# Side-chain replacements in a nanobody against nascent polypeptide-associated complex protein

## The starting design

The starting design was a 122-residue nanobody, modelled against nascent polypeptide-associated complex protein. Residues are numbered sequentially along each chain, not by an antibody scheme.

Target sequence: MLGGMNPAKMQGMMKKMGISQTPLNVRRVVFEMDDTNLVINDPQVLKVMMQGQETYQVTGEAEEESSEDFSEDDVSMVKEQTGKSEDEVRSALEETEGDIAEAIMKLKA

Starting nanobody: QVQLVESGGGLVQAGGSLRLSCAASGSIDAFLFIGWYRQAPGKQRELVAVIMLGHGRGYADSVEGRSTISSDNAKNTVYLQLSSLKPEDTAVYYCNAFDFTNGGNDFMLFYWGQGTQVTVSS

Folding the sequences together gives this model.
């Protein structure tokens, strides 16, 4: 086969066709799903424009994260206050939708 | 390794139409972009049309309004419909895929196939 494409010429032709790409400086991407969240920390994000349509390409390692209303700090606080196991503390926080005071009350009853 | 094979070329009179096919040996969903290119004798290969699967399409000025790029994912095939053909459209037509690399600053082309000859007579 004869001939190749000059990379700079190909980029120029793509821009004339309305195709462009812009890297975005993004610290974190979160996909909020019904049962869980997928989190990509320090992703590579590329915004691609084509015929006025925007597409975002995200590259990175995704981690599952609970869509819960409480943090690991909340778990540690309740665990410290109640002396209960981590599983018991998480269950109480889930039942109370992240209400720390109510979770503590449930576990001390 | 997925390979792309061109077909559908031929001899056609000016004003006529052709449908070129780009058949993949595997799923075309493996590619972000698939483009049609052409190379006339003594000239450099040029991008003619491009499709971003599921999103959008782009065309060179020379064929805009006279061409349509499309895909059939069930058949792992991308098409280029050319109409109102002119003698200037005479060339070997190629399909090739590419992806952006280096954070979007560069891109990588896959391997070139043999192409399919389109000859437009006056």

The binder lay across a methionine-rich helix and the neighboring strands of the target. Its framework residues Y37, R45, L47 and W112 covered the target's M5, M10, M13 and M17. CDR1 and CDR2 reached the target's I19 and the strands carrying V48, M50, T55 and Q57, while CDR3 touched both helix and strands.

All structures and changes in binding described here were predicted, not measured. Each round applied a set of replacements to the current lead, the best design up to that point.

## Round 1: M52→L, R57→S, L109→F

In CDR2, M52 rested against the target's V48, M50 and T55, and R57 made a backbone hydrogen bond to its Q51. L109 in CDR3 touched the target's M10. Under these replacements, predicted binding was essentially unaffected, and the lead stayed.

L52 kept only the target's M50, while F109 reached its G4 as well as M10. S57 preserved the hydrogen bond, as a backbone interaction allows. With smaller changes elsewhere, gains and losses may have cancelled.

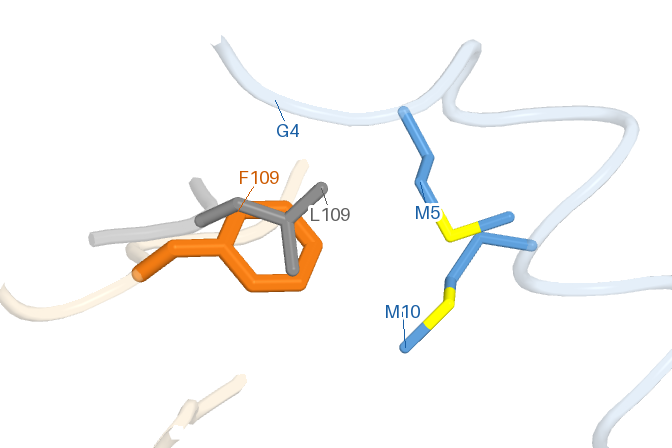
L109→F beside the target's G4, M5 and M10, with the old side chain gray, the new one orange and target residues blue. These views use one predicted model apiece and draw its polar contacts as dashes; the description keeps to bonds found in a majority of the models.

## Round 2: H55→V, Y59→I

In CDR2, H55 hydrogen-bonded to the target's T55, and Y59 grazed its M17. Predicted affinity following these replacements was about maintained, so the lead was unchanged.

V55 exchanged the hydrogen bond for nonpolar contact with the same threonine, and I59 remained marginal. Threonine offers both a hydroxyl and a methyl group, so it can plausibly suit either kind of partner.

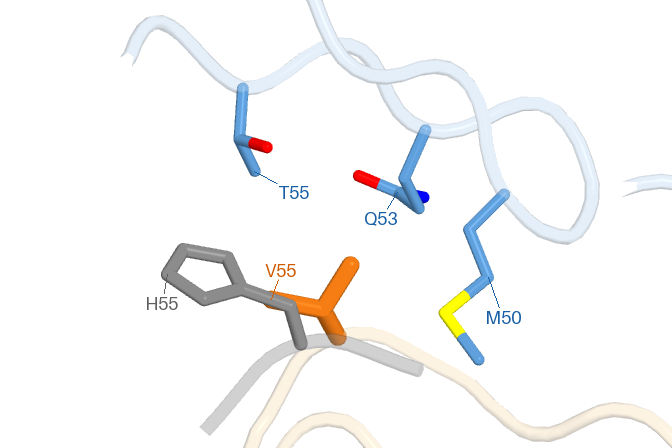
H55→V near the target's M50, Q53 and T55.

## Round 3: I51→L, Y59→D, G104→D

In CDR2, I51 had no stable contact and Y59 only brushed the target's M17. The backbone of G104 in CDR3 hydrogen-bonded to the target's Q21. Carrying these replacements, the binder was expected to attach less firmly, and they were dropped.

The variant could not be placed reliably. Losing glycine may have restricted the loop, or charge near a methionine may have been unwelcome, but neither idea was tested alone.

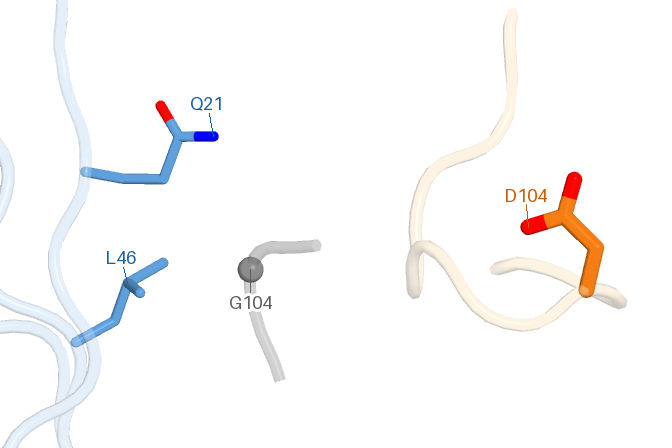
G104→D laid onto the earlier pose, near the target's Q21 and L46.

## Round 4: L32→Y, M52→F, L109→R

L32 in CDR1 touched the target's Q57, M52 its V48, M50 and T55, and L109 its M10. Introducing these replacements lowered predicted affinity, and the lead stood.

No dependable binding arrangement emerged. The aromatic rings might have crowded the strands, and arginine brought charge to a nonpolar contact.

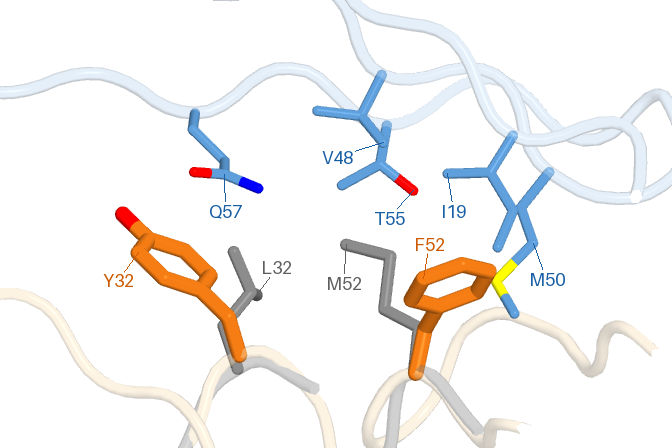
M52→F and L32→Y laid onto the earlier pose, by the target's I19, V48, M50, T55 and Q57.

## Round 5: L32→I, F33→L, G56→W

In CDR1, L32 met the target's Q57 and F33 its I19. G56 in CDR2 skimmed the target's M50 and Q51. Under these replacements, modelled binding was worse, and none was kept.

The pose was uncertain. Tryptophan may not have fitted where glycine sat, although the smaller side chain at position 33 could also have mattered.

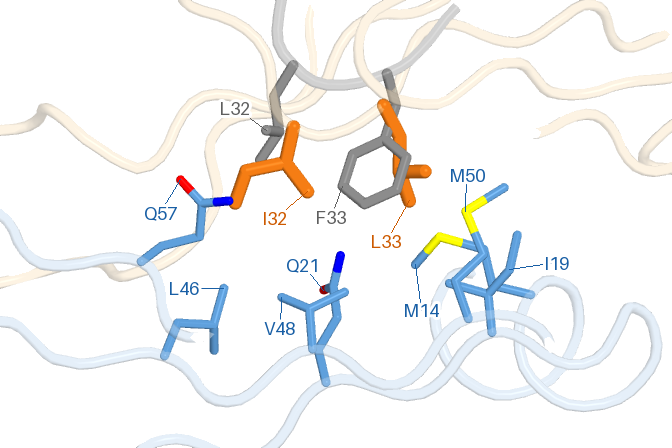
F33→L and L32→I near target residues including I19, V48 and Q57.

## Round 6: H55→Q, G56→M, G58→S

H55 held its hydrogen bond to the target's T55. G56 lightly touched the target's M50 and Q51, and G58 its M17 and M50. Computed affinity decreased relative to the current lead, which was retained.

The model did not settle on a pose. Both variants that replaced G56 fared poorly, suggesting that CDR2 needed glycine's small size or flexibility, though other replacements accompanied it each time.

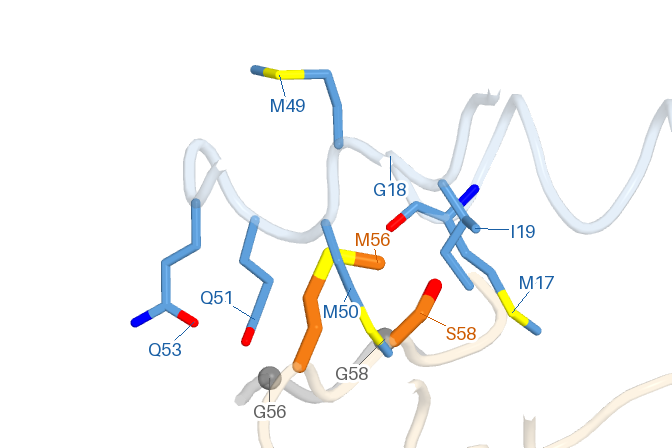
G58→S and G56→M laid onto the earlier pose, near target residues including M17, M50 and Q51.

## Round 7: H55→V, F110→Y

H55 was still hydrogen-bonded to the target's T55, while F110 in CDR3 made no persistent contact. Carrying this pair, the binder was predicted to attach more firmly, and it became the current lead.

V55 again leaned on the threonine, and Y110 had no stable partner. The neutral result of round 2 hints that tyrosine helped, but Y59→I could have masked a benefit of valine there. The contacts did not explain the gain.

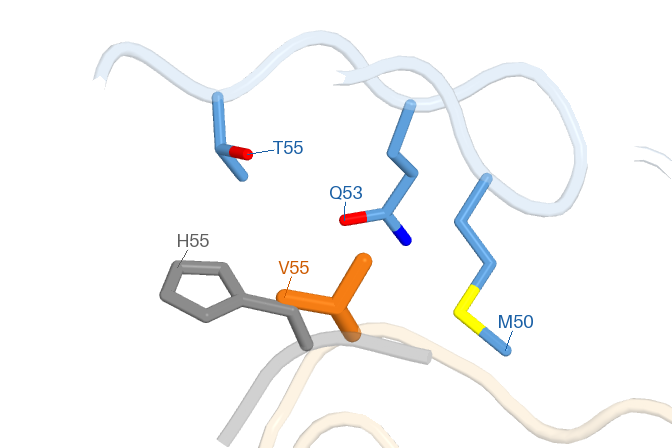
H55→V beside the target's M50, Q53 and T55.

## Round 8: R57→K, F98→S, F100→M

R57 bonded through the backbone to the target's Q51. In CDR3, F98 covered the target's M10 and M14, and F100 its M14, Q21, L46 and V48. Introducing these replacements raised predicted affinity, and all were carried forward.

The pose shifted. K57 kept the backbone bond, S98 had no lasting contact, and M100 lay along the target's Q44, V45, L46, Q57 and T59. The binder's F33 gained the target's Q21, its L47 gained M14, and its M52 gained Q57. Meanwhile G104 lost its hydrogen bond, and F107 left the target's P7 and M10.

Trading rigid rings for a small residue and a flexible one may have let CDR3 settle onto the strands. The credit belonged to the set as a whole.

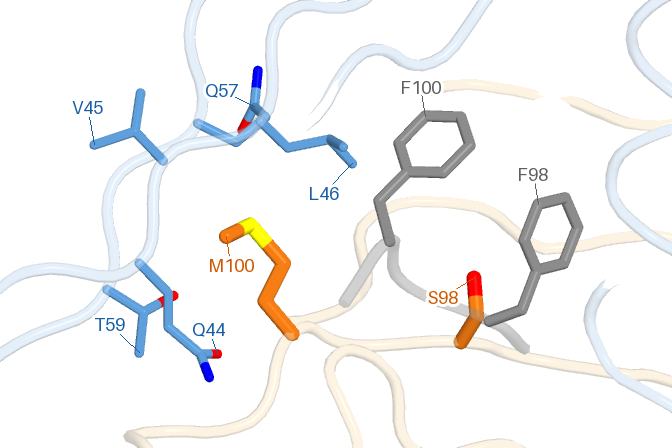
F100→M and F98→S, with the old binder laid onto the new pose, near the target's Q44, V45, L46, Q57 and T59.

## Round 9: T101→Q, G103→D, L109→I

In CDR3, T101 hydrogen-bonded to the target's Q44, G103 grazed the same residue, and L109 no longer had a regular partner. Under these replacements, predicted binding was better, giving a new current lead.

Q101 only brushed the target's Q44, and neither D103 nor I109 made stable contact. Elsewhere, the binder's F107 lost the target's Q44, while Y110 gained a hydrogen bond to its Q11. The benefit was perhaps indirect, arising from the shape of the loop.

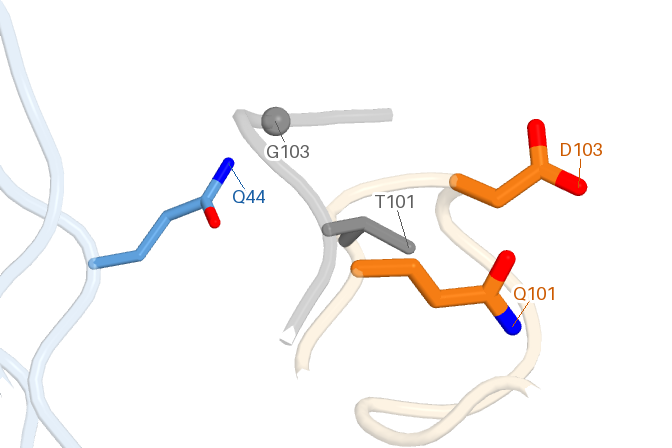
T101→Q and G103→D near the target's Q44.

## Round 10: F33→D, V50→W

F33 now sat among the target's M14, I19, Q21 and V48, and V50 in CDR2 touched its M14. Predicted affinity following these replacements decreased sharply, and the lead was kept.

No trustworthy pose was found. Burying a carboxylate among mostly nonpolar groups is costly, and tryptophan needs far more room than valine. Either could have disrupted the fit.

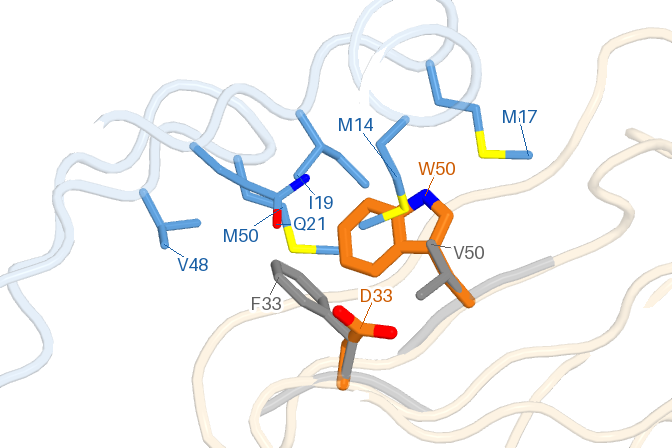
F33→D and V50→W laid onto the earlier pose, among target residues including M14, I19, Q21 and V48.

## Round 11: V50→S, F107→K

V50 touched the target's M14, while F107 in CDR3 lay against its Q11, P23 and L46. Carrying these replacements, the binder was expected to attach far less firmly, and they were discarded.

S50 made only glancing contacts and K107 no lasting ones. Despite new contacts elsewhere, M100 lost the target's V45 and Q57, and Y110 lost its hydrogen bond. Polar side chains probably covered these nonpolar patches poorly.

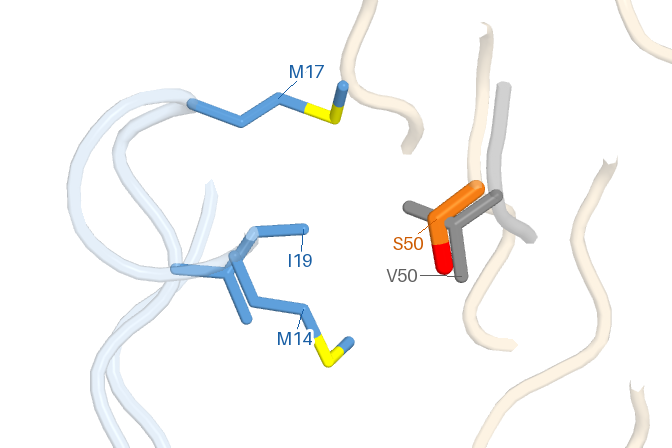
V50→S near the target's M14, M17 and I19.

## Round 12: N102→V, D106→E, F107→H

In CDR3, N102 rested on the target's Q44, D106 skimmed its P7, and F107 met its Q11, P23 and L46. Introducing these replacements lowered modelled affinity, leaving the lead in place.

V102 only grazed the target's Q44 and T59, E106 and H107 lacked stable contacts, and the Y110 hydrogen bond disappeared. Histidine is aromatic, but was perhaps too small and polar to stand in for phenylalanine.

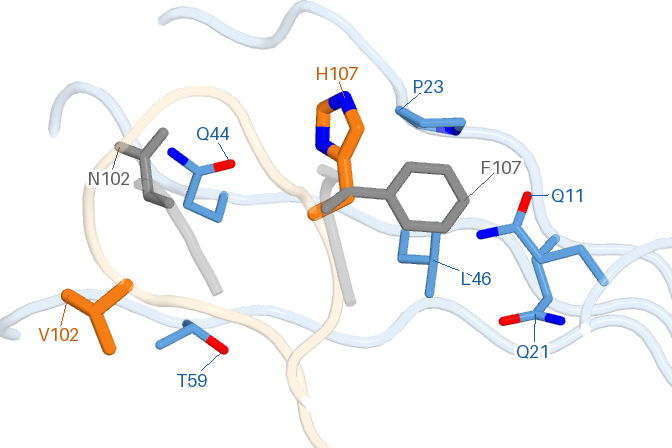
F107→H and N102→V near target residues including Q11, P23, Q44 and L46.

## Round 13: F33→L, F107→N

F33 touched the target's M14, I19, Q21 and V48, and F107 its Q11, P23 and L46. Under this pair, predicted binding was much worse, and neither replacement was kept.

L33 retained only the target's M14, and N107 disengaged. V50 lost its contact and Y110 its hydrogen bond, although new hydrogen bonds formed elsewhere. Those apparently could not compensate for the loss of the rings, each of which had bridged helix and strand.

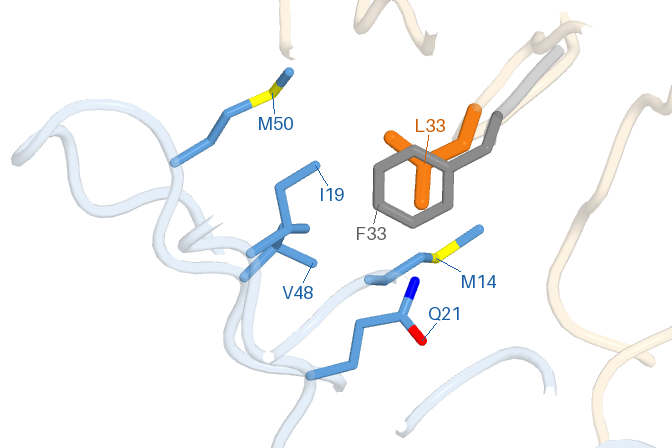
F33→L near the target's M14, I19, Q21, V48 and M50.

## Round 14: L32→N, V55→G, F107→N

L32 touched the target's Q57, V55 its M50 and T55, and F107 its Q11, P23 and L46. Computed affinity fell steeply against the current lead, which remained.

N32 reached the target's L46 and hydrogen-bonded to its Q57 through both backbone and side chain. However, G55 and N107 had no stable contacts, and M100 lost the target's Q57. The lost nonpolar surface likely outweighed the added hydrogen bonds.

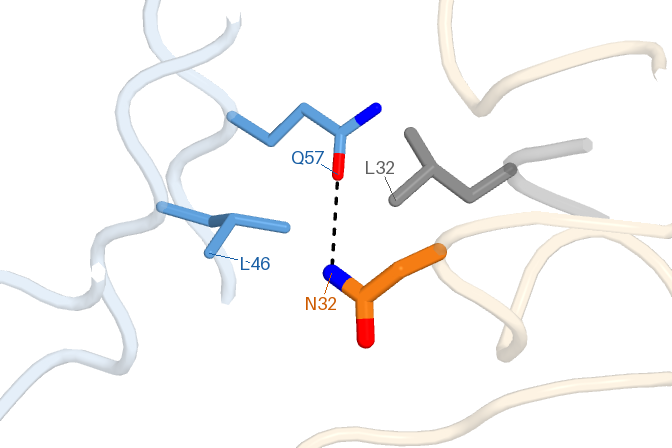
L32→N beside the target's L46 and Q57.

## Round 15: M52→A, F107→R, Y110→L

M52 spanned the target's V48, M50 and Q57, and F107 its Q11, P23 and L46. Y110 covered the target's P7 and M10 and hydrogen-bonded to its Q11. Carrying these replacements, the binder was predicted to attach much less firmly, so they were set aside.

A52 reached only the target's M50, and R107 found no steady partner. L110 kept the nonpolar contacts but had no hydroxyl for the hydrogen bond. CDR1 contacts also rearranged, and the result probably reflected several losses together.

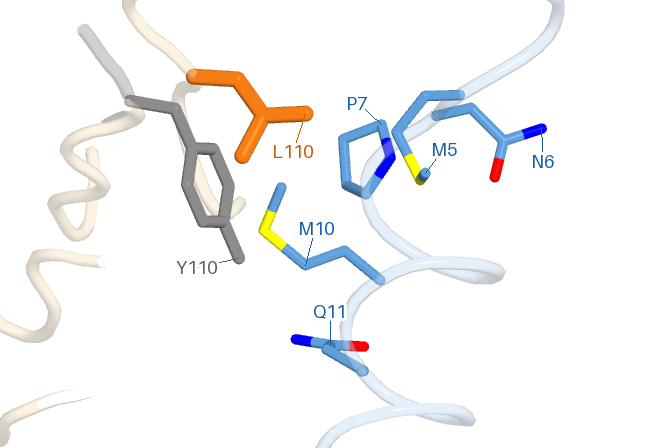
Y110→L near target residues including P7, M10 and Q11.

## Round 16: F33→I, N102→Q, F107→L

F33 contacted the target's M14, I19, Q21 and V48, N102 its Q44, and F107 its Q11, P23 and L46. Introducing these replacements greatly lowered predicted affinity, and the lead held.

I33 kept only the target's M14, and Q102 moved to its T59. L107 touched the target's P23, Q44 and L46 but not Q11, and Y110 lost its hydrogen bond. Nonpolar character alone seemed insufficient, since neither smaller side chain spanned helix and strand.

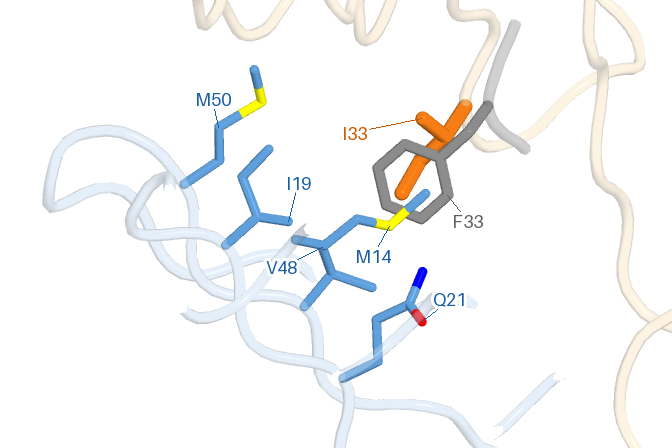
F33→I near the target's M14, I19, Q21, V48 and M50.

## Round 17: V55→I, Y110→K

V55 rested on the target's M50 and T55. Y110 lay over its P7 and M10 and bonded to its Q11. Under these replacements, modelled binding was far worse, and they were not adopted.

The pose could not be established with confidence. Lysine in place of a ring on a nonpolar helix face was the more drastic change, but crowding by isoleucine could not be excluded.

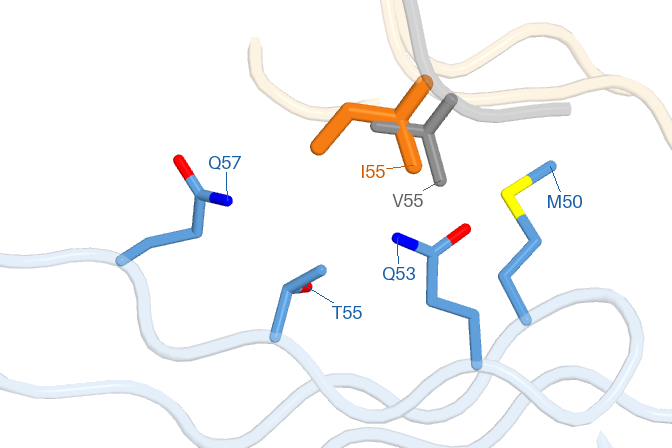
V55→I near the target's M50, Q53, T55 and Q57.

## The final design

The best design overall came from round 9 and carried H55→V, R57→K, F98→S, F100→M, T101→Q, G103→D, L109→I and F110→Y. It was predicted to bind far better than the start, with a confidently modelled interface.

Final nanobody: QVQLVESGGGLVQAGGSLRLSCAASGSIDAFLFIGWYRQAPGKQRELVAVIMLGVGKGYADSVEGRSTISSDNAKNTVYLQLSSLKPEDTAVYYCNASDMQNDGNDFMIYYWGQGTQVTVSS

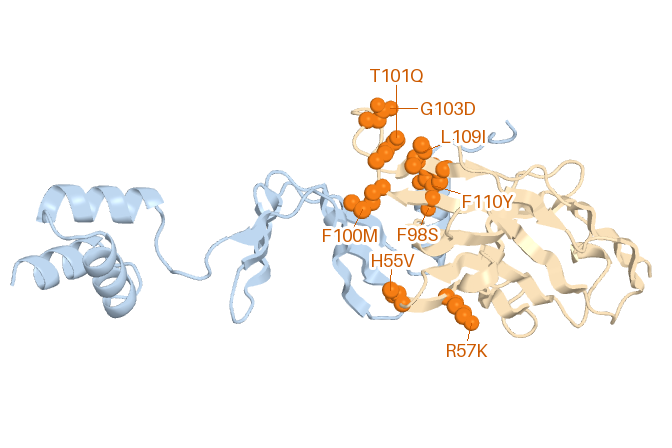
The final complex, with the target pale blue, the binder pale orange and side chains that differ from the start as orange spheres.

## What the predictions favored

The predictions favored broad nonpolar coverage of the target's helix and strands. On the binder, Y37, R45, L47, V50 and W112 covered the methionines of the helix and the loop before it. Phenylalanines at positions 33 and 107 bridged helix and strand, and every variant replacing either fared worse, though always alongside other changes. Tyrosine suited position 110, offering a ring for the target's P7 and M10 and a hydroxyl for its Q11.

Along the strands, the favored binder had flexible methionines at 52 and 100, the latter paired with a small serine at 98, and a compact valine at 55. Position 57 bonded through the backbone and kept that bond with arginine, serine or lysine.

The predictions argued against charged, polar or smaller side chains at 33 and 107, lysine or leucine at 110, serine or tryptophan at 50, and bulk at G56. Because replacements came in groups, these were inferences about each position. Extra hydrogen bonds did not rescue variants that had given up nonpolar contact.